# A nanobody against a streptococcal bacteriocin immunity protein

A proline at the start of a helix sat at the center of the modeled site on the target, a bacteriocin immunity protein from Streptococcus. The effects on binding described here were estimated from computed structures, and none was checked by experiment.

Target sequence: MTEKEFTEELVDIILSDISMEERNIIIEAKNNIENNEFFYKIIFNLKLRLGFLGIKGKLSPVTSEFYAKLLHDFPGREWGVPIRKLPKDNK

Starting nanobody: QVQLQESGGGLVQPGGSLRLSCAASGSTFSIKAMGWYRQVPGKERELVATIPTPGVTNFADSARGRFTISRGNAKNTVYLQMNNLKPEDTAVYYCWSLWRRPRRSTTWGQGTQVTVSS

The predicted pose of the binder on its target:
């Protein structure tokens, strides 16, 4: 998955029928990508904030599916590599 | 389009069990997740359980440990097994399906009443 692909996924979620609280979380993640934040920090924050909403039953179906994908694709152990970034778009 | 058919609600005593079913039909190949919402009148809706394709199921804290979500053999039917039911579980339960063509869309069932009362 490229940085462009992940950004497109975030945009699709932002435009979906979700709460403002959920939308703000996703917008912040997109802004952090645009500001070249480390990918592991972006994923950590997404998992933390969406996880909290999930415990409270406040996720929409869209963000619940996205959260499940984050847990599946980015298990916590692999986070320990601080220089890891998504590949830049390569066509 | 995806269509949903819910069943399995009803009246049950505290401590009892119910199994809700949700069958999806139509463009089911594009389904990315299914799950259950519940609505208590006068309270905010609560997303109770999600079963993605593929991925890890997840639950609201109120349901964790008591509810199980699973797929039937045909993969287009989802079950919510509810055990050790409490009066606060009384609600209308809505099945939902998230599907993609190419943008995400959500389809909601019509809802089924679950009442937990002595």
């Amino acid at each position: 998955m490229t940085e462009k692909e992940f950004t497109e996924e975030l945009v699709d979620i932002i435009l979906s029928d979700i709460s403002m609280e959920e939308r703000n979380i996703i917008i912040e993640a997109k802004n952090n990508i645009e500001n070249n934040e480390f990918f592991y920090k972006i994923i950590f924050n997404l998992k933390l904030r969406l996880g909290f909403l999930g415990i409270k039953g406040k996720l929409s179906p869209v963000t619940s599916e996205f959260y499940a994908k984050l847990l599946h694709d980015f298990p916590g152990r692999e986070w320990g590599v601080p220089i890891r970034k998504l590949p830049k778009d390569n066509k | 389009q995806v269509q949903l058919q819910e069943s399995g609600g009803g009246l049950v005593q505290p401590g009892g069990s119910l199994r809700l079913s949700c069958a999806a039909s139509g463009s089911t190949f594009s389904i990315k997740a299914m799950g259950w919402y519940r609505q208590v009148p006068g309270k905010e809706r609560e997303l109770v359980a999600t079963i993605p394709t593929p991925g890890v199921t997840n639950f609201a804290d109120s349901a964790r440990g008591r509810f199980t979500i699973s797929r039937g053999n045909a993969k287009n039917t989802v079950y919510l097994q509810m055990n050790n039911l409490k009066p606060e579980d009384t609600a209308v339960y809505y099945c939902w399906s998230l599907w993609r063509r190419p943008r995400r869309s959500t389809t909601w069932g019509q809802g089924t009443q679950v009442t937990v009362s002595s």

Numbering ran sequentially along each chain, without an antibody scheme. The target's P61 lay against the binder's L47, W96, T106 and W108. CDR2 followed the target helix past S64 and A68, while CDR3 arginines reached the target's acidic E9, D12 and E65. All mutations were in the binder, and each mutant was compared with the template, meaning the best design up to that point.

## CDR3 and the acidic patch

The first mutant, L to Y at position 98 with R to L at position 104, scored far below the template. L98 had rested on the target's V62 and E65, and R104 had formed salt bridges with its E9, D12 and E65. The model could not place the mutant reliably, so crowding by tyrosine and loss of charge were both possible causes.

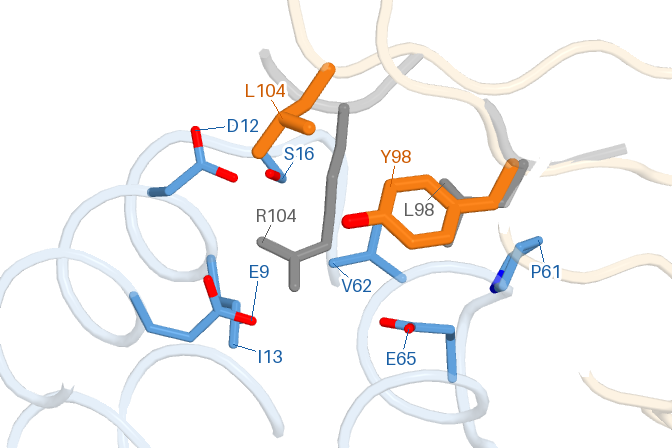
L98Y and R104L (old side chains gray, new ones orange) laid onto the earlier pose, near target residues D12, V62 and E65 (blue). The close-ups each come from a single predicted structure, whose polar contacts are dashed; some don't hold up in repeat predictions, and the text doesn't count them.

R to F at position 103 with R to Y at position 104 ranked lower. Both arginines had paired with the target's D12. The nanobody adopted a different pose, with F103 against the target's K4, and Y104 against its E8 and V11 with a backbone hydrogen bond to K30. Removing both charges may have loosened the loop's hold on the acidic patch.

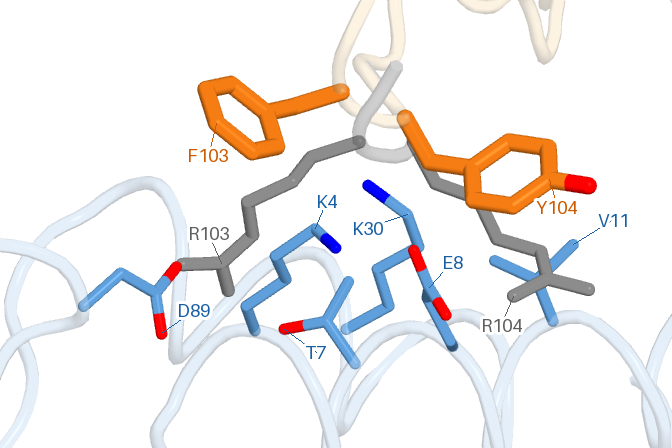
R103F and R104Y near target K4, E8, V11 and K30, with the old binder laid onto the new pose.

Combining R to S at position 103 with T to H at position 106 was predicted to be very harmful. Serine could not reproduce the salt bridge to the target's D12, and histidine put a larger ring where threonine had met its P61. No dependable pose emerged to distinguish these explanations.

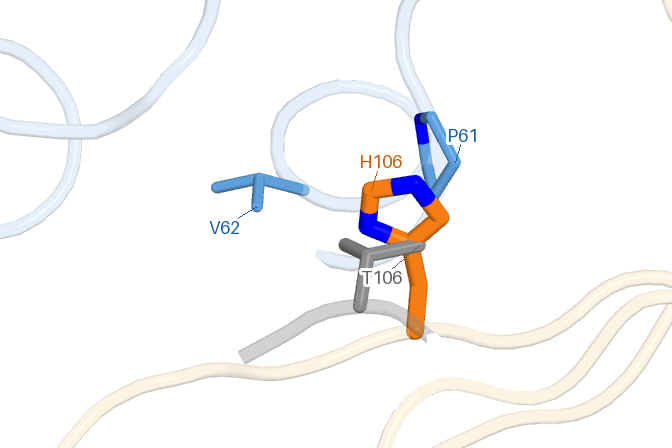
T106H beside target P61 and V62.

A to M at position 33 and L to S at position 98 made binding much less likely, by the model. Both original residues had packed against the target's E65, and L98 also against V62. The mutant's placement was uncertain, but methionine may have needed too much room, or serine may have left nonpolar surface uncovered.

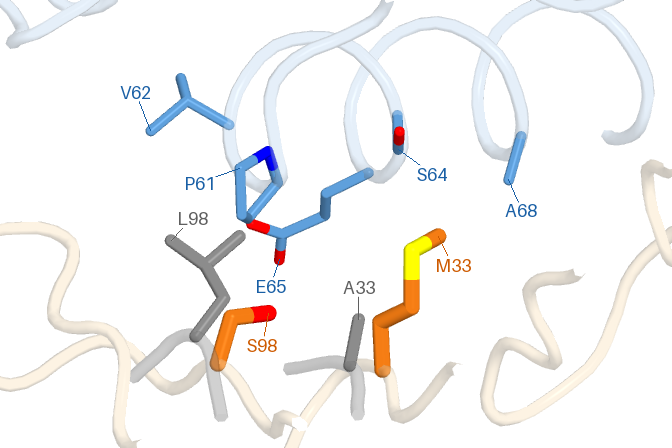
A33M and L98S around target V62 and E65.

## CDR2 along the helix

P to M at position 52 with V to I at position 56 scored level with the template. Methionine extended the proline's contact with the target's A68 to E65 and K69, and isoleucine settled on A68 and H72. Meanwhile the binder's N58 lost its hydrogen bond to the target's S64, perhaps offsetting the added packing.

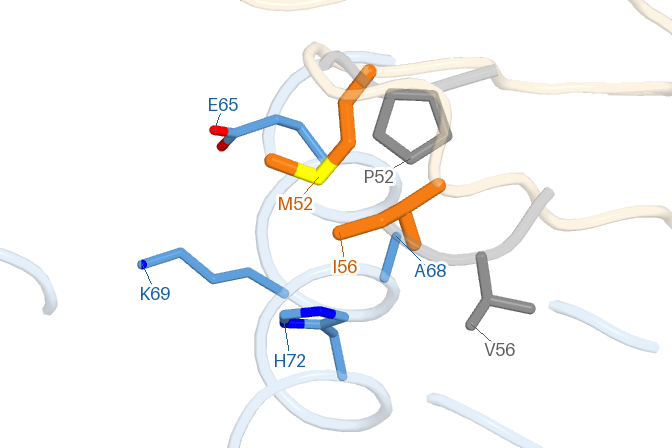
P52M and V56I along target E65, A68, K69 and H72.

The mutant with G to K at position 55 and N to L at position 58 scored below the template. Glycine had only grazed the target's H72, and lysine found no lasting partner. L58 traded a hydrogen bond to the target's S64 for packing on S64 and Y67. The binder's T50 also lost its bond to S64, and L47 left the target's S60 and S64, suggesting a poorer fit along the helix.

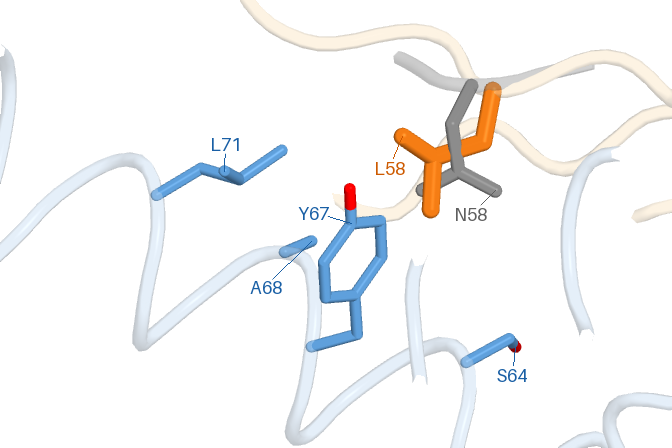
N58L near target S64 and Y67.

G to K at position 55, this time with R to E at position 100, ranked far lower. Neither new residue kept a steady contact. The salt bridges from R100 to the target's E9 and D12 disappeared, as did the one from the binder's R104 to E65, and the binder's K32 came near the like-charged target K69. Placing an acid opposite an acidic patch was a plausible cause, though it was not tested alone.

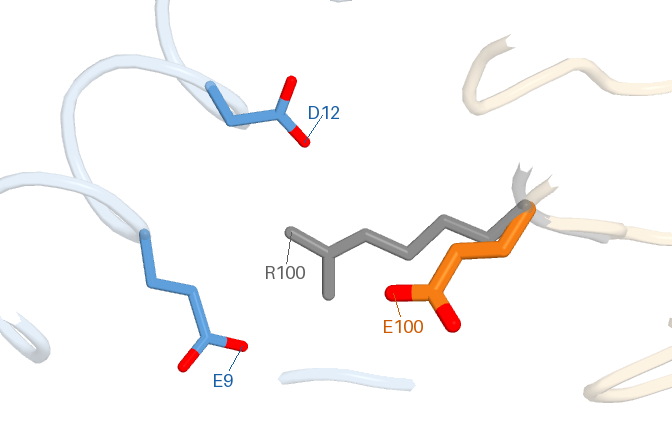
R100E with target E9 and D12.

G to Y at position 55 plus F to I at position 59 was predicted to be harmless, with no gain. Tyrosine lay across the target's A68, K69 and H72 and hydrogen-bonded to the A68 backbone, while isoleucine gave up a faint contact with its G54. The binder's L47 slipped off the target's S60 and P61, and N58 lost its bond to S64. Gains at the edge may have been canceled nearer the center.

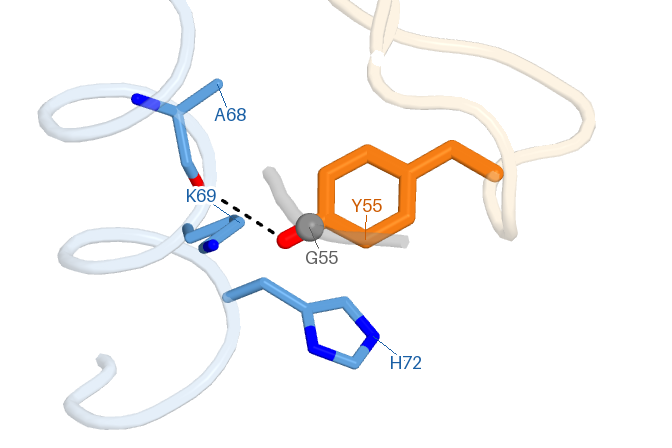
G55Y near target A68, K69 and H72, with the old binder laid onto the new pose.

## The loops on either side of P61

Pairing L to Y at position 98 with R to H at position 104 scored far below the template. No reliable pose replaced the leucine's packing on the target's V62 and E65 or the arginine's salt bridges. Histidine, shorter and mostly uncharged, would be a poor substitute for arginine, but the tyrosine was an equally plausible cause.

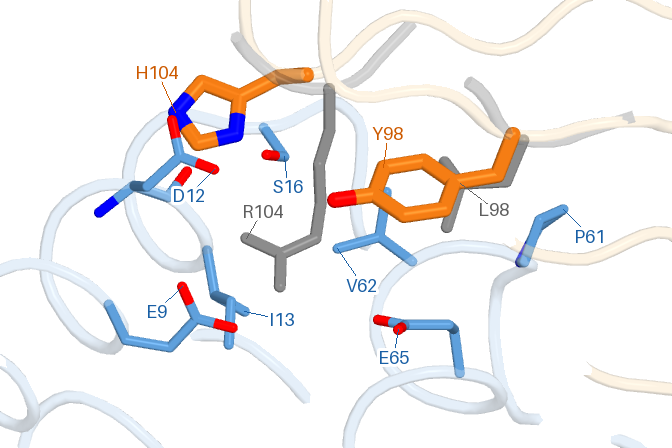
L98Y and R104H laid onto the earlier pose, near target D12, V62 and E65.

P to L at position 52 with T to V at position 106 scored above the template, and both mutations were carried forward. Leucine spread from the target's A68 onto E65 and K69, and the binder's V56 closed onto A68, although N58 lost its bond to S64. Valine kept the contact with the target's P61, replacing a hydroxyl with a methyl suited to that nonpolar ring. Methionine at 52 had reached the same residues without a gain, so broader contact alone did not explain the result.

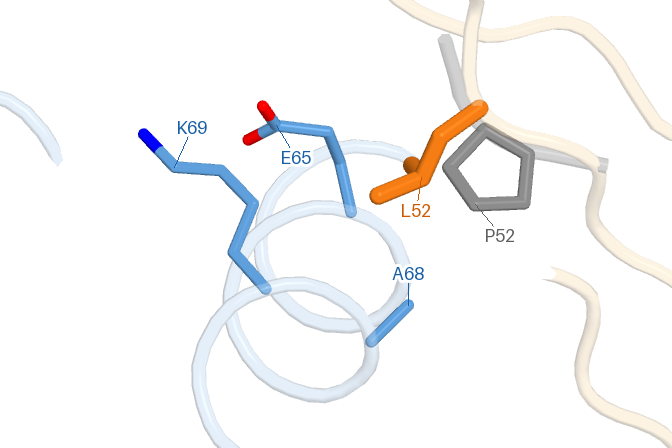
P52L beside target E65, A68 and K69.

On this new template, T to S at position 50 and R to W at position 103 ranked much lower. Serine kept the hydrogen bond to the target's S64 but lost the packing there. R103 had by now only brushed the target's D12 and L15. Tryptophan lay against D12, and the binder's R100 lost its salt bridge to that residue, possibly displaced by the large ring.

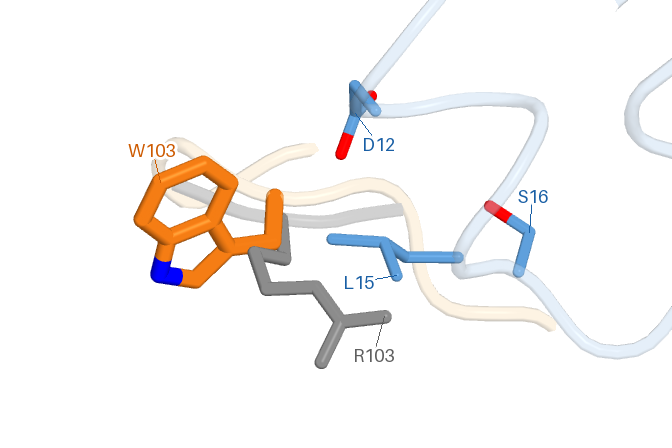
R103W near target D12, L15 and S16.

A to D at position 33 with V to W at position 56 was much less likely to bind, by the model. Aspartate put a negative charge against the target's E65, where alanine had packed, probably causing repulsion. Tryptophan touched the target's H72 but lost A68, and the binder's L47 and T50 both stopped packing on S64.

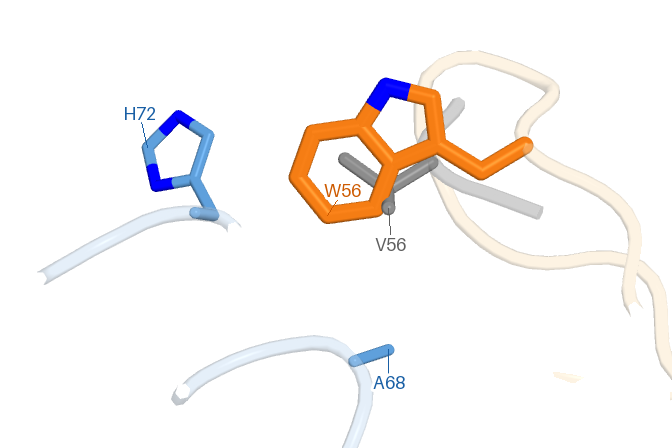
V56W near target A68 and H72.

The ranking hardly moved with T to I at position 28 and V to I at position 56. Position 28 had no steady target contact before or after. I56 met the target's A68 and H72 just as valine had, so its extra carbon apparently added little.

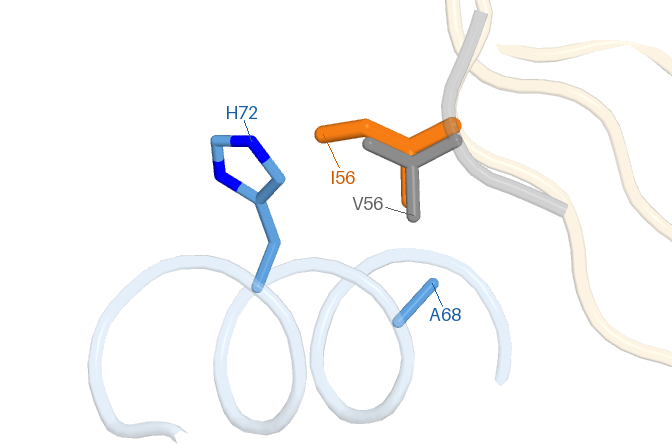
V56I beside target A68 and H72.

R to I at position 100 together with R to V at position 104 was predicted to be strongly harmful. Both arginines had formed salt bridges with the target's E9 and D12, and R104 with E65 too. The model found no convincing pose, consistent with CDR3 needing some positive charge facing this patch.

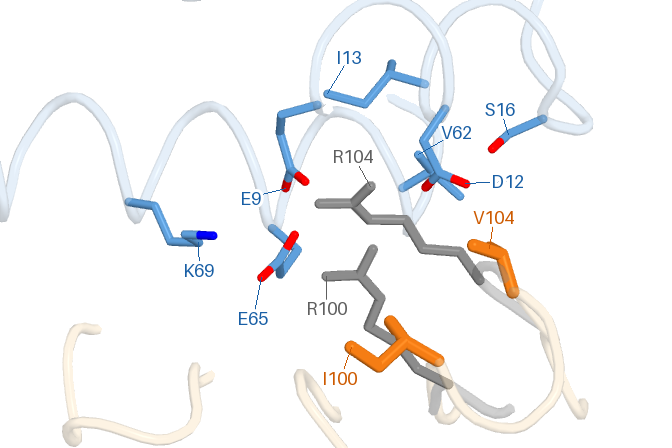
R100I and R104V laid onto the earlier pose, near target E9, D12 and E65.

## Around S64 and E65

N to L at position 58 with R to L at position 104 ranked higher and became the template. N58 had already lost its hydrogen bond, and leucine added packing on the target's S64 to the existing contact with Y67. L104 rested on the target's D12, giving up arginine's salt bridges but also its closeness to the positive K69. The binder's K32 took over the bridge to E65, itself coming near K69, while R100 kept D12 but lost E9. Each mutation had appeared in a lower-ranked mutant, so their effects evidently depended on the accompanying residues.

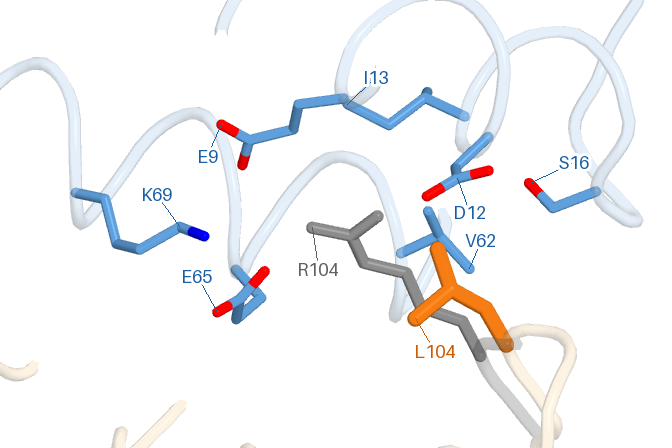
R104L near target E9, D12, E65 and K69.

K to R at position 32 with V to I at position 56 scored about the same as the template. Arginine preserved lysine's packing and salt bridge with the target's E65, and stayed near its K69. Isoleucine again matched valine on the target's A68 and H72.

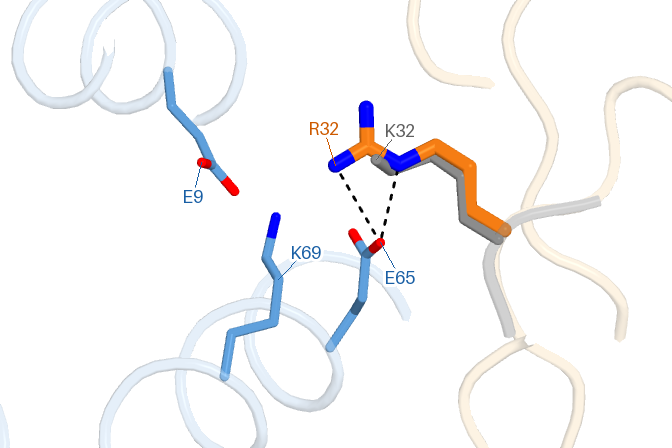
K32R with target E9, E65 and K69.

With A to G at position 33 and L to V at position 98, the model judged binding less likely. Glycine hardly reached the target's E65, and valine left E65 to sit on P61 and V62. The binder's L47 shifted from the target's P61 toward G57. The smaller side chains probably left E65 less well enclosed.

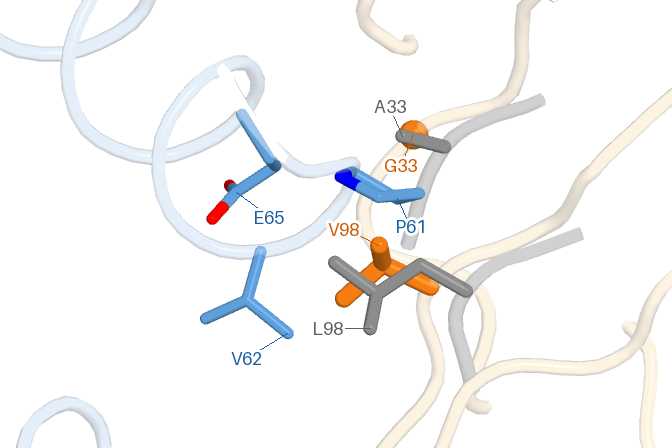
A33G and L98V near target P61, V62 and E65.

K to V at position 32 and L to Y at position 98 scored far below the template. Valine could not form a salt bridge with the target's E65, and tyrosine added bulk where leucine had met V62 and E65. The pose was again unreliable, as in every mutant carrying Y98, although that mutation was never tried alone.

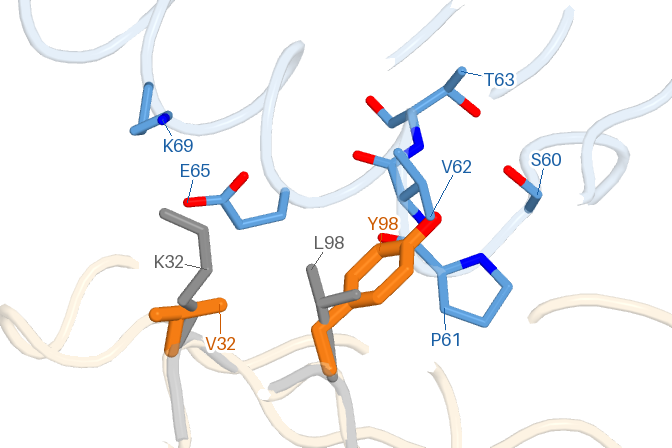
K32V and L98Y laid onto the earlier pose, near target V62, E65 and K69.

## The whole interface

The best design carried L52, L58, L104 and V106. It ranked above the starting nanobody, and its interface was predicted with confidence.

Final nanobody: QVQLQESGGGLVQPGGSLRLSCAASGSTFSIKAMGWYRQVPGKERELVATILTPGVTLFADSARGRFTISRGNAKNTVYLQMNNLKPEDTAVYYCWSLWRRPRLSVTWGQGTQVTVSS

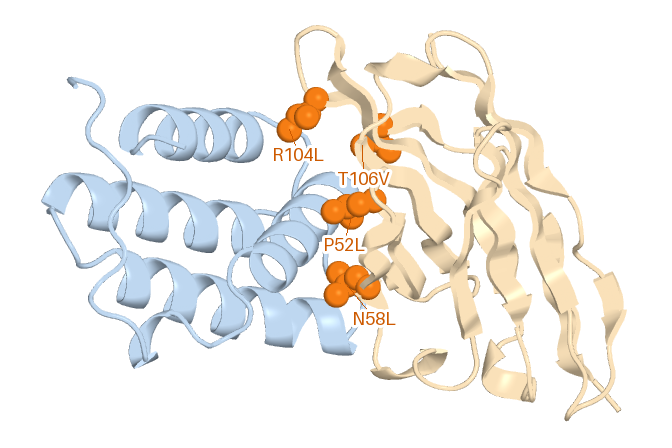
The final complex, with the target pale blue, the binder pale orange and side chains that differ from the start as orange spheres.

The predictions favored a largely nonpolar pocket around the target's P61, built from the binder's Y37, L47, W96, V106 and W108. Backbone hydrogen bonds joined the binder's L47 and D61 to the target's G57 and I55, though these binder positions were never varied. Along the target helix, the favored arrangement was medium-sized aliphatic side chains at binder positions 52, 56 and 58, with T50 hydrogen-bonded to the target's S64.

Around the target's E65, the model preferred alanine at binder position 33, leucine at 98 and lysine or arginine at 32. It favored keeping the binder's R100 opposite the target's D12, while position 104 could become leucine when K32 paired with E65. Since mutations always came in pairs, the cautions remained inferences: avoid acids at 33 or 100, larger or smaller replacements for L98, tryptophan at 56, replacing R103, and removing several CDR3 arginines at once.